Biochemist: The target is an acylphosphatase from Campylobacterota, and the binder is a 92-residue minibinder.

Target sequence: MEWYRFIIFGKVQGVFYRKFVSQAMMKKHYKGYIQNLDDGTVEVVAEVFDDDFNTFMAILNEGSPSSLVEDIQYEIIDDAEFTTDGFEIRY

Starting design: GWAGLSKEERERLEEAMFEEAQRMYAEFLQEYPRFASLSEADHRRLLGIVMMAMFEELEAGGQTSVDALTDEQRRILRAVLMQAAEEAYAAQ

The predicted pose of the binder on its target:
């Protein structure tokens, strides 16, 4: 398992993207957080196991019914500090 | 509008809108059982449509609570949902 930082580009703010994605992540018991960035993108930081990576990407690409994901960039990062054992929306 | 809402207040409102839209959609399916056969993707899309319509109604009215939705606004939301559901059903 690795910690990942995803940056989601597209029509992803003001369309309930974080809400639909976080619900899907919580249902799968994934751990991390999702947040709107000032540049109009969405950031996801999460603990992702190798067997779960494709499912995780599918959730991010599906987004919300009104969203349009144009690109997802990601990188493996060092440990992120979490105060939760679930998936949360940060502001 | 919502210019005076804090970030926390907007978050709480968004959460409440999500919960209320789910309740409205569940009631809609009970009232019109033929739409229960729609795909999971259609159910998600229809839920999204009513959520966006609810957002627009509340923002336009400067209303900061889903409890402030009037009976007329709720009828408008259900009409939007009905139109979308009929289109999805016909496309199957």
């Amino acid at each position: 398992m690795e910690w990942y930082r995803f940056i989601i580009f597209g029509k992803v703010q003001g369309v309930f993207y974080r809400k639909f994605v976080s619900q899907a992540m919580m249902k799968k018991h994934y751990k991390g957080y999702i947040q709107n960035l000032d540049d109009g993108t969405v950031e996801v930081v999460a603990e992702v196991f190798d067997d779960d990576f494709n499912t995780f990407m599918a959730i991010l690409n599906e987004g919300s019914p009104s969203s349009l994901v144009e690109d997802i960039q990601y990188e493996i990062i060092d440990d992120a500090e979490f105060t939760t054992d679930g998936f949360e929306i940060r502001y | 509008g919502w210019a005076g809402l804090s970030k926390e207040e907007r978050e709480r409102l968004e959460e409440a809108m999500f919960e209320e839209a789910q309740r409205m959609y569940a009631e809609f399916l009970q009232e019109y059982p033929r739409f229960a056969s729609l795909s999971e993707a259609d159910h998600r899309r229809l839920l999204g449509i009513v959520m966006m319509a609810m957002f627009e109604e509340l923002e336009a009215g400067g209303q900061t609570s889903v409890d402030a939705l009037t009976d007329e606004q709720r009828r408008i939301l259900r009409a939007v949902l009905m139109q979308a559901a009929e289109e999805a059903y016909a496309a199957q």

How does the binder sit?

Structural biologist: Every structure and binding effect here is inferred by computation, and none is measured. The binder uses its first and third helices. Its M17, F18, L47, M51, M52 and F55 form a hydrophobic surface against F16, in a target loop, and F20, in the adjoining helix. Around that patch, binder E14, E15 and R44 form salt bridges with target R18, K19 and E62, respectively.

Biochemist: With that as the working design, what does E11->D/A68->E do?

Structural biologist: Binder E11, in the first helix, rests against target Y91, while A68 lies in a loop with no steady target contact. Predicted affinity is about the same. D11 keeps the Y91 contact and forms a salt bridge with target R18, and E68 stays off the interface. The new charge pair brings no evident net benefit, and neither edit is kept.

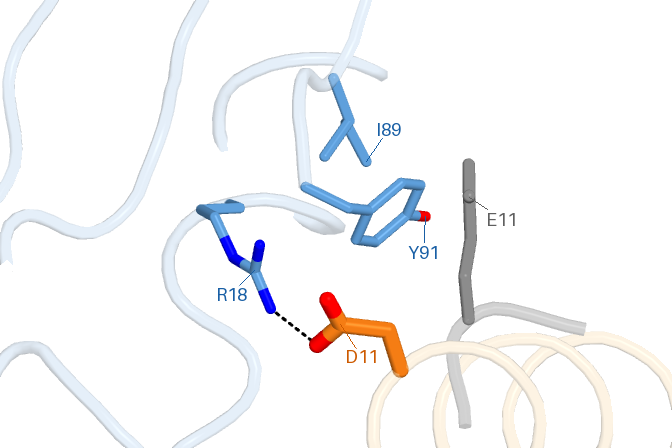
Binder edit E11->D near target R18, I89 and Y91, with the old side chain gray, the new one orange and target residues blue. These views use one predicted model apiece and draw its polar contacts as dashes; the description keeps to bonds found in a majority of the models.

Biochemist: What about E14->A?

Structural biologist: In the first helix, binder E14 lies against target F16 and pairs with target R18. Predicted affinity falls. The variant has no reliable pose, but alanine lacks both the charge and the reach for that salt bridge, which probably explains the loss.

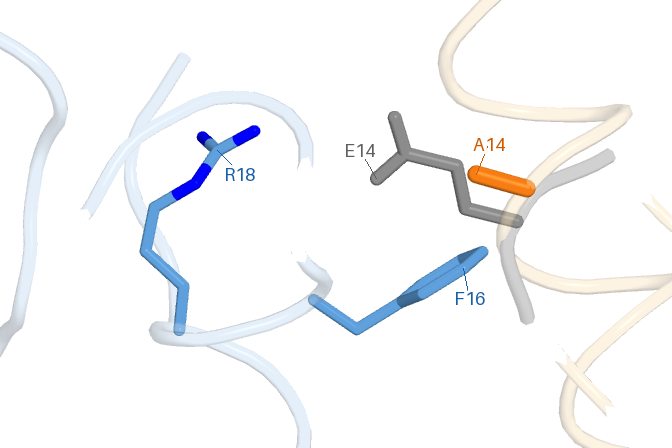
Binder edit E14->A beside target F16 and R18.

Biochemist: How does G1->Q/E15->D fare?

Structural biologist: G1, at the binder's tip, has no steady partner, and E15, in the first helix, forms a salt bridge with target K19. Predicted affinity holds level. D15 retains the bridge and hydrogen-bonds to target Y91. Elsewhere, binder E40 pairs with target K27, and binder E11 and R44 touch target R18 and S64, respectively. Extra contacts evidently need not add up to a better design, and the edits are set aside.

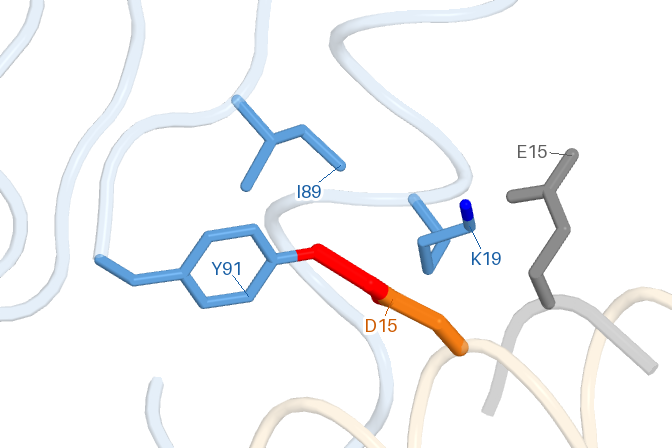
Binder edit E15->D with target K19, I89 and Y91.

Biochemist: And M17->L?

Structural biologist: Binder M17 reaches from the first helix to target F16. With leucine, predicted affinity falls. The new contacts are uncertain, but since both residues are hydrophobic, shape is the likely issue. A branched side chain may fit the ring less well than flexible methionine.

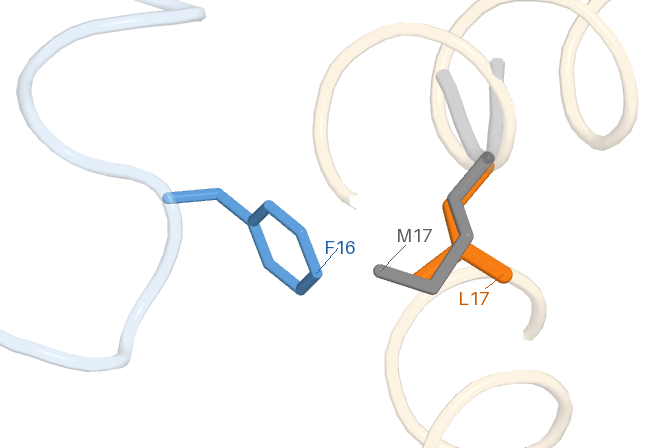
Binder edit M17->L next to target F16.

Biochemist: What happens with F18->Y/L47->I?

Structural biologist: Binder F18, in the first helix, nestles against target K19, F20 and Q23, and binder L47 meets the same F20 from the third helix. Predicted affinity falls, and the binder cannot be placed with confidence. Tyrosine's hydroxyl may be costly to bury, or isoleucine's branching may disturb the helix packing. Either edit could be responsible.

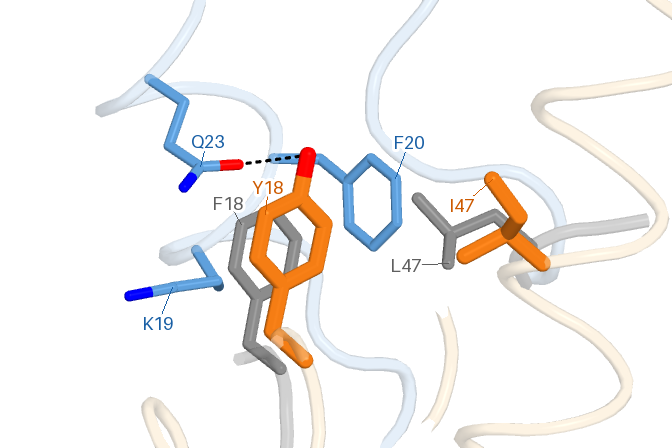
Binder edits F18->Y/L47->I with target K19, F20 and Q23.

Biochemist: How about E11->R/F18->W?

Structural biologist: Binder E11 touches target Y91, and F18 occupies that site by target K19, F20 and Q23. Here predicted affinity falls too. Without a dependable pose, I can only suggest that tryptophan is too bulky, or that the new arginine is repelled by target R18.

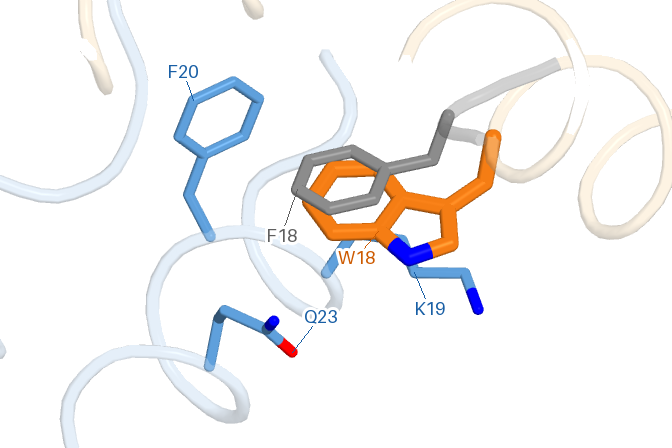
Binder edit F18->W beside target K19, F20 and Q23.

Biochemist: What comes of K7->W/M51->F?

Structural biologist: Binder K7, in the first helix, has no lasting target contact, while M51, in the third, touches target F16 and F20. The result is a fall in predicted affinity, with no clear binding geometry. A rigid ring at position 51 may crowd the two target rings, though the tryptophan could also contribute.

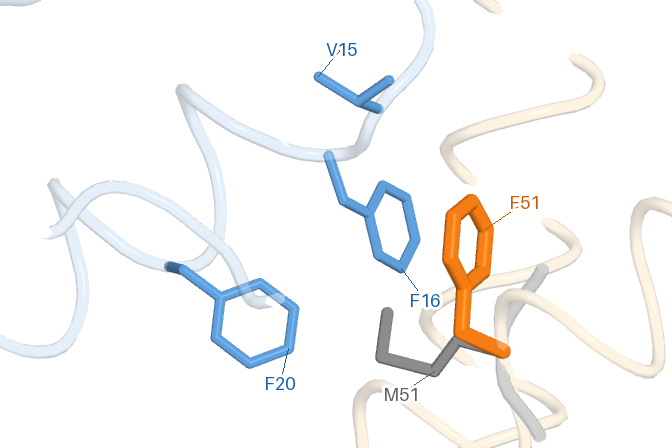
Binder edit M51->F near target V15, F16 and F20.

Biochemist: And K7->V/E14->Q?

Structural biologist: Binder K7 has no steady partner, whereas E14 contacts target F16 and R18. Predicted affinity falls, and the pose is unresolved. Glutamine has roughly glutamate's size without its charge. The valine complicates the reading, but together with E14->A, this suggests that the negative charge facing target R18 matters.

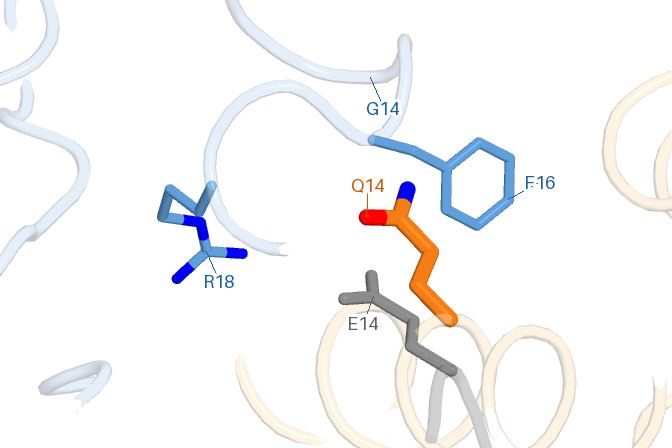
Binder edit E14->Q with target G14, F16 and R18.

Biochemist: What does E15->K/R44->H do?

Structural biologist: Binder E15 pairs with target K19. From the third helix, binder R44 lies against target F20, forms a salt bridge with E62 and hydrogen-bonds to the backbone of G63. For this variant, predicted affinity falls. No trustworthy pose emerges, but both salt bridges are plausibly lost: lysine would face another lysine, and histidine is shorter than arginine and mostly uncharged.

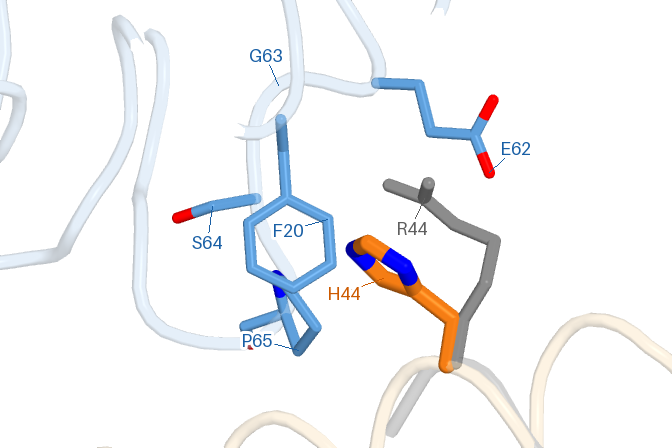
Binder edit R44->H, laid onto the working design's pose, near target F20, E62 and G63.

Biochemist: What about E11->D/E19->D?

Structural biologist: Both are in the binder's first helix, where E11 touches target Y91 and E19 has no regular contact. Predicted affinity is essentially unchanged, although the pose is too uncertain to assign contacts. Both edits preserve charge, which may be why they are tolerated. The working design is still the starting one.

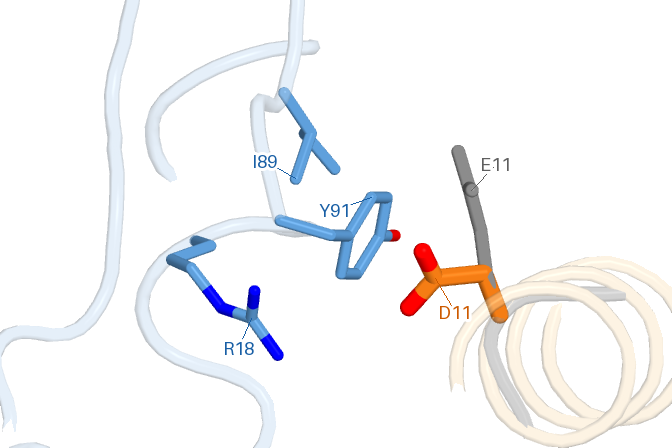
Binder edit E11->D, laid onto the working design's pose, with target R18, I89 and Y91.

Biochemist: How does E11->I/M17->L turn out?

Structural biologist: Binder E11 and M17 rest on target Y91 and F16, respectively. Predicted affinity falls, with no reliable picture of the new contacts. M17->L is unfavorable alone and could account for this, so the variant says little about isoleucine.

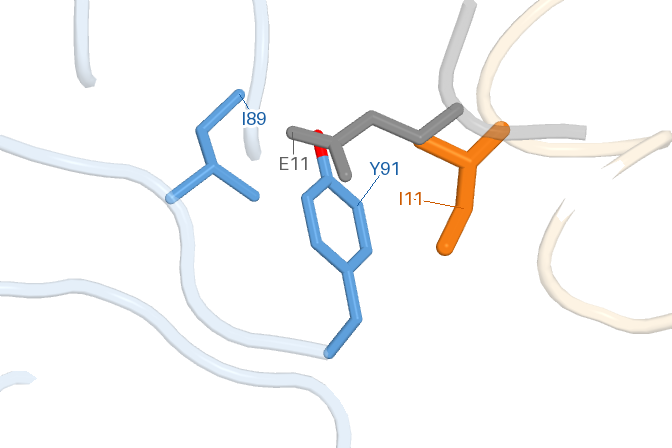
Binder edit E11->I beside target I89 and Y91.

Biochemist: And E15->Y/M52->Y?

Structural biologist: Binder E15 is the partner of target K19, and binder M52 meets target F16 from the third helix. With the two tyrosines, predicted affinity falls. Their placement is unclear. A lost salt bridge, crowding around F16, or both could be the cause.

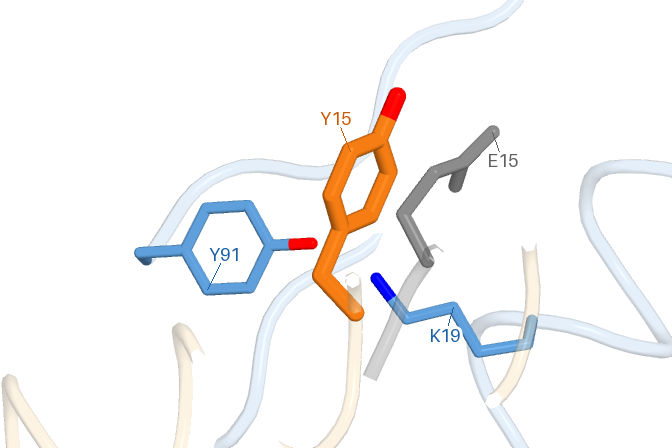
Binder edit E15->Y near target K19 and Y91.

Biochemist: What happens with R44->L alone?

Structural biologist: Binder R44 combines packing against target F20 with polar bonds to E62 and the G63 backbone. Predicted affinity falls. The pose is uncertain, but leucine can make neither polar bond, so hydrophobic contact alone seems insufficient here.

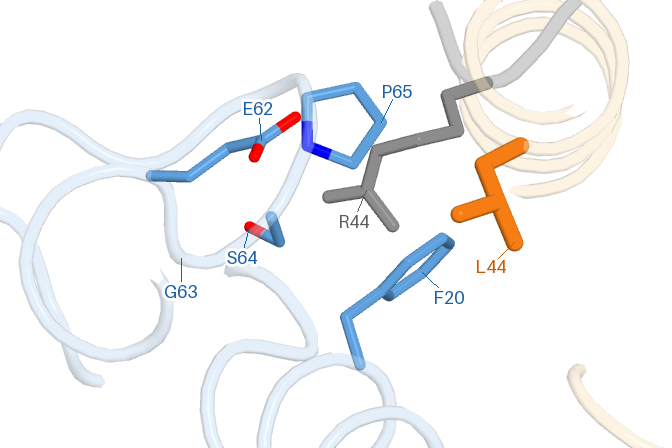
Binder edit R44->L with target F20, E62, G63, S64 and P65.

Biochemist: What about G48->F?

Structural biologist: Binder G48, in the third helix, only grazes target F20 and P65. Predicted affinity falls with phenylalanine, and no convincing pose is found. Having no side chain may let the helix approach the target closely, whereas a large ring could hold it away.

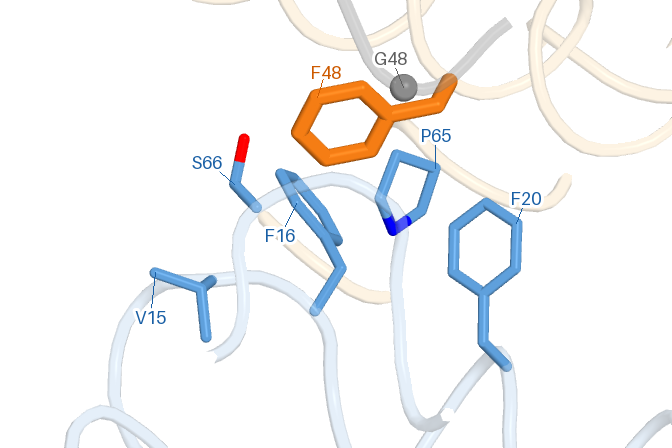
Binder edit G48->F among target V15, F16, F20, P65 and S66.

Biochemist: How does F18->E/M52->Y fare?

Structural biologist: Binder F18 contacts target K19, F20 and Q23, and binder M52 contacts target F16. Predicted affinity falls, leaving the binding geometry in doubt. Glutamate removes an aromatic surface and would put a charge beside target F20, which is probably costly. M52->Y appears in another unfavorable variant, however, and may share the blame.

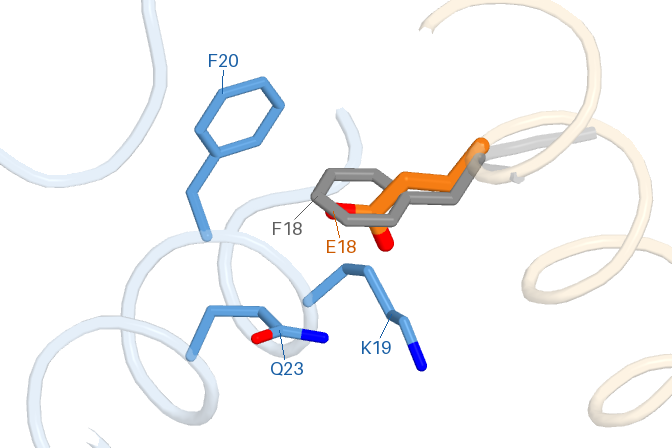
Binder edit F18->E, laid onto the working design's pose, beside target K19, F20 and Q23.

Biochemist: What does E19->D/F55->M do?

Structural biologist: Binder E19 has no steady target contact, and F55, in the third helix, leans on target F16. Predicted affinity rises, and this becomes the working design. M55 still touches F16, D19 has no steady partner, and binder R44 gains contact with target S64. Flexible methionine may settle around F16 more easily than a second ring does. That makes F55->M the likelier contributor, but no variant isolates it.

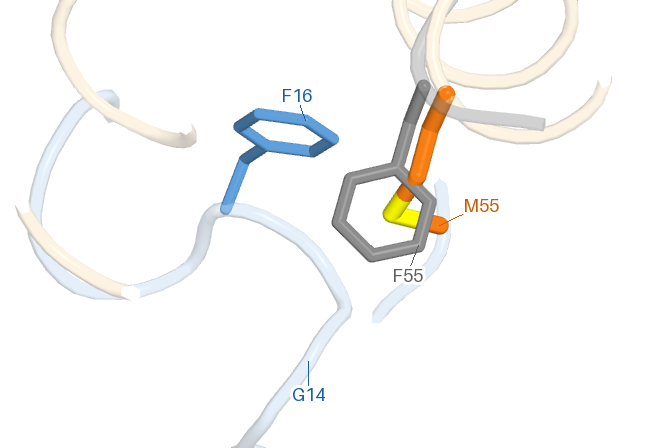
Binder edit F55->M next to target G14 and F16.

Biochemist: From there, what about E11->D/M51->S?

Structural biologist: In this working design, binder E11 pairs with target R18 and touches Y91, while binder M51 lies against target F16 and F20. Predicted affinity rises sharply, and both edits are carried forward. D11 keeps its predecessor's partners and adds a hydrogen bond to target N36. S51 touches only F16. Binder K7 trades a salt bridge with target D38 for a hydrogen bond to the N36 backbone, and binder E8 meets target Y91.

A small residue at position 51 may relieve crowding and let the first helix seat better. E11->D makes little difference in the earlier pairs, which points toward the serine or the combination, though the two effects cannot be separated.

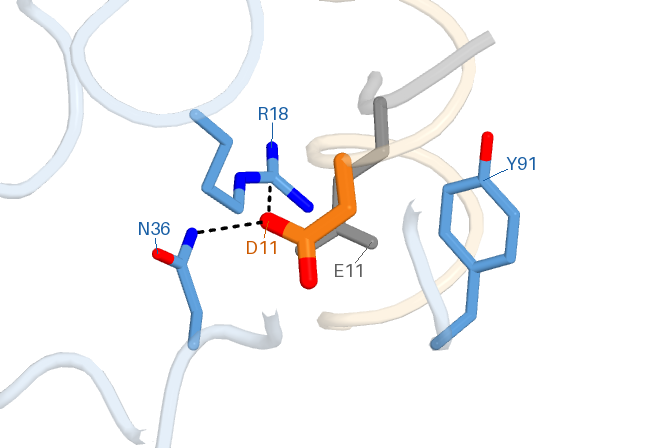
Binder edit E11->D with target R18, N36 and Y91.

Biochemist: And E15->D on that background?

Structural biologist: Binder E15 now lies against target K19 and hydrogen-bonds to Y91. There is a large rise in predicted affinity, and the edit is kept. D15 retains both partners and forms a salt bridge with target R18, while binder D11 exchanges its own bridge to R18 for a backbone hydrogen bond. The shorter acid seems to arrange this polar network more favorably. The same edit makes little difference alongside G1->Q in the starting design, so its value probably depends on the surrounding residues.

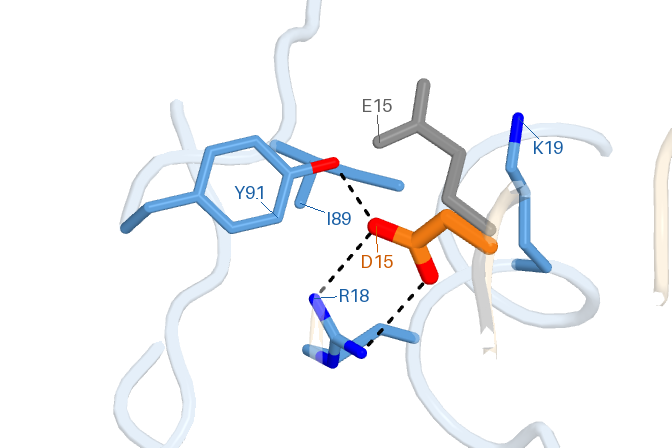
Binder edit E15->D near target R18, K19, I89 and Y91.

Biochemist: Which design is best overall?

Structural biologist: The one carrying E11->D/E15->D/E19->D/M51->S/F55->M. Its predicted affinity is far above that of the start, and its interface is modelled with confidence. In that model, binder D19 also pairs with target K19, and binder Q22 hydrogen-bonds to target Q23.

Final design: GWAGLSKEERDRLEDAMFDEAQRMYAEFLQEYPRFASLSEADHRRLLGIVSMAMMEELEAGGQTSVDALTDEQRRILRAVLMQAAEEAYAAQ

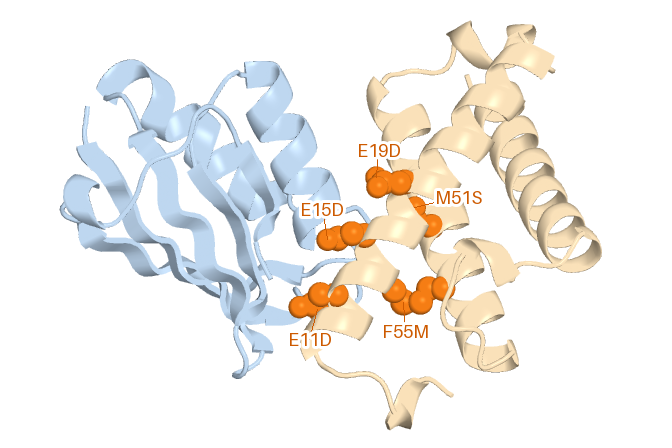
The whole final complex, with the target pale blue, the binder pale orange and side chains that differ from the start as orange spheres.

Biochemist: So what does this target want from a binder?

Structural biologist: The predictions favor a hydrophobic surface that fits around target F16 and F20 without crowding them. On the binder, that means flexible methionines at 17, 52 and 55, phenylalanine at 18, leucine at 47, and small residues at 48 and 51. They also favor binder acids around target R18, K19, N36 and Y91, with glutamate at 14 and the shorter aspartate at 11 and 15 in the final setting. On the other side of the patch, binder arginine 44 reaches target E62 and the G63 backbone.

They argue against removing the binder's charges at 14, 15 or 44, putting leucine at 17, replacing F18, or adding aromatic bulk at 48, 51 or 52. The evidence is firmest for positions 14, 17, 44 and 48 and for aspartate at 15, where single edits isolate the effect. The other preferences rest on paired edits and modelled contacts.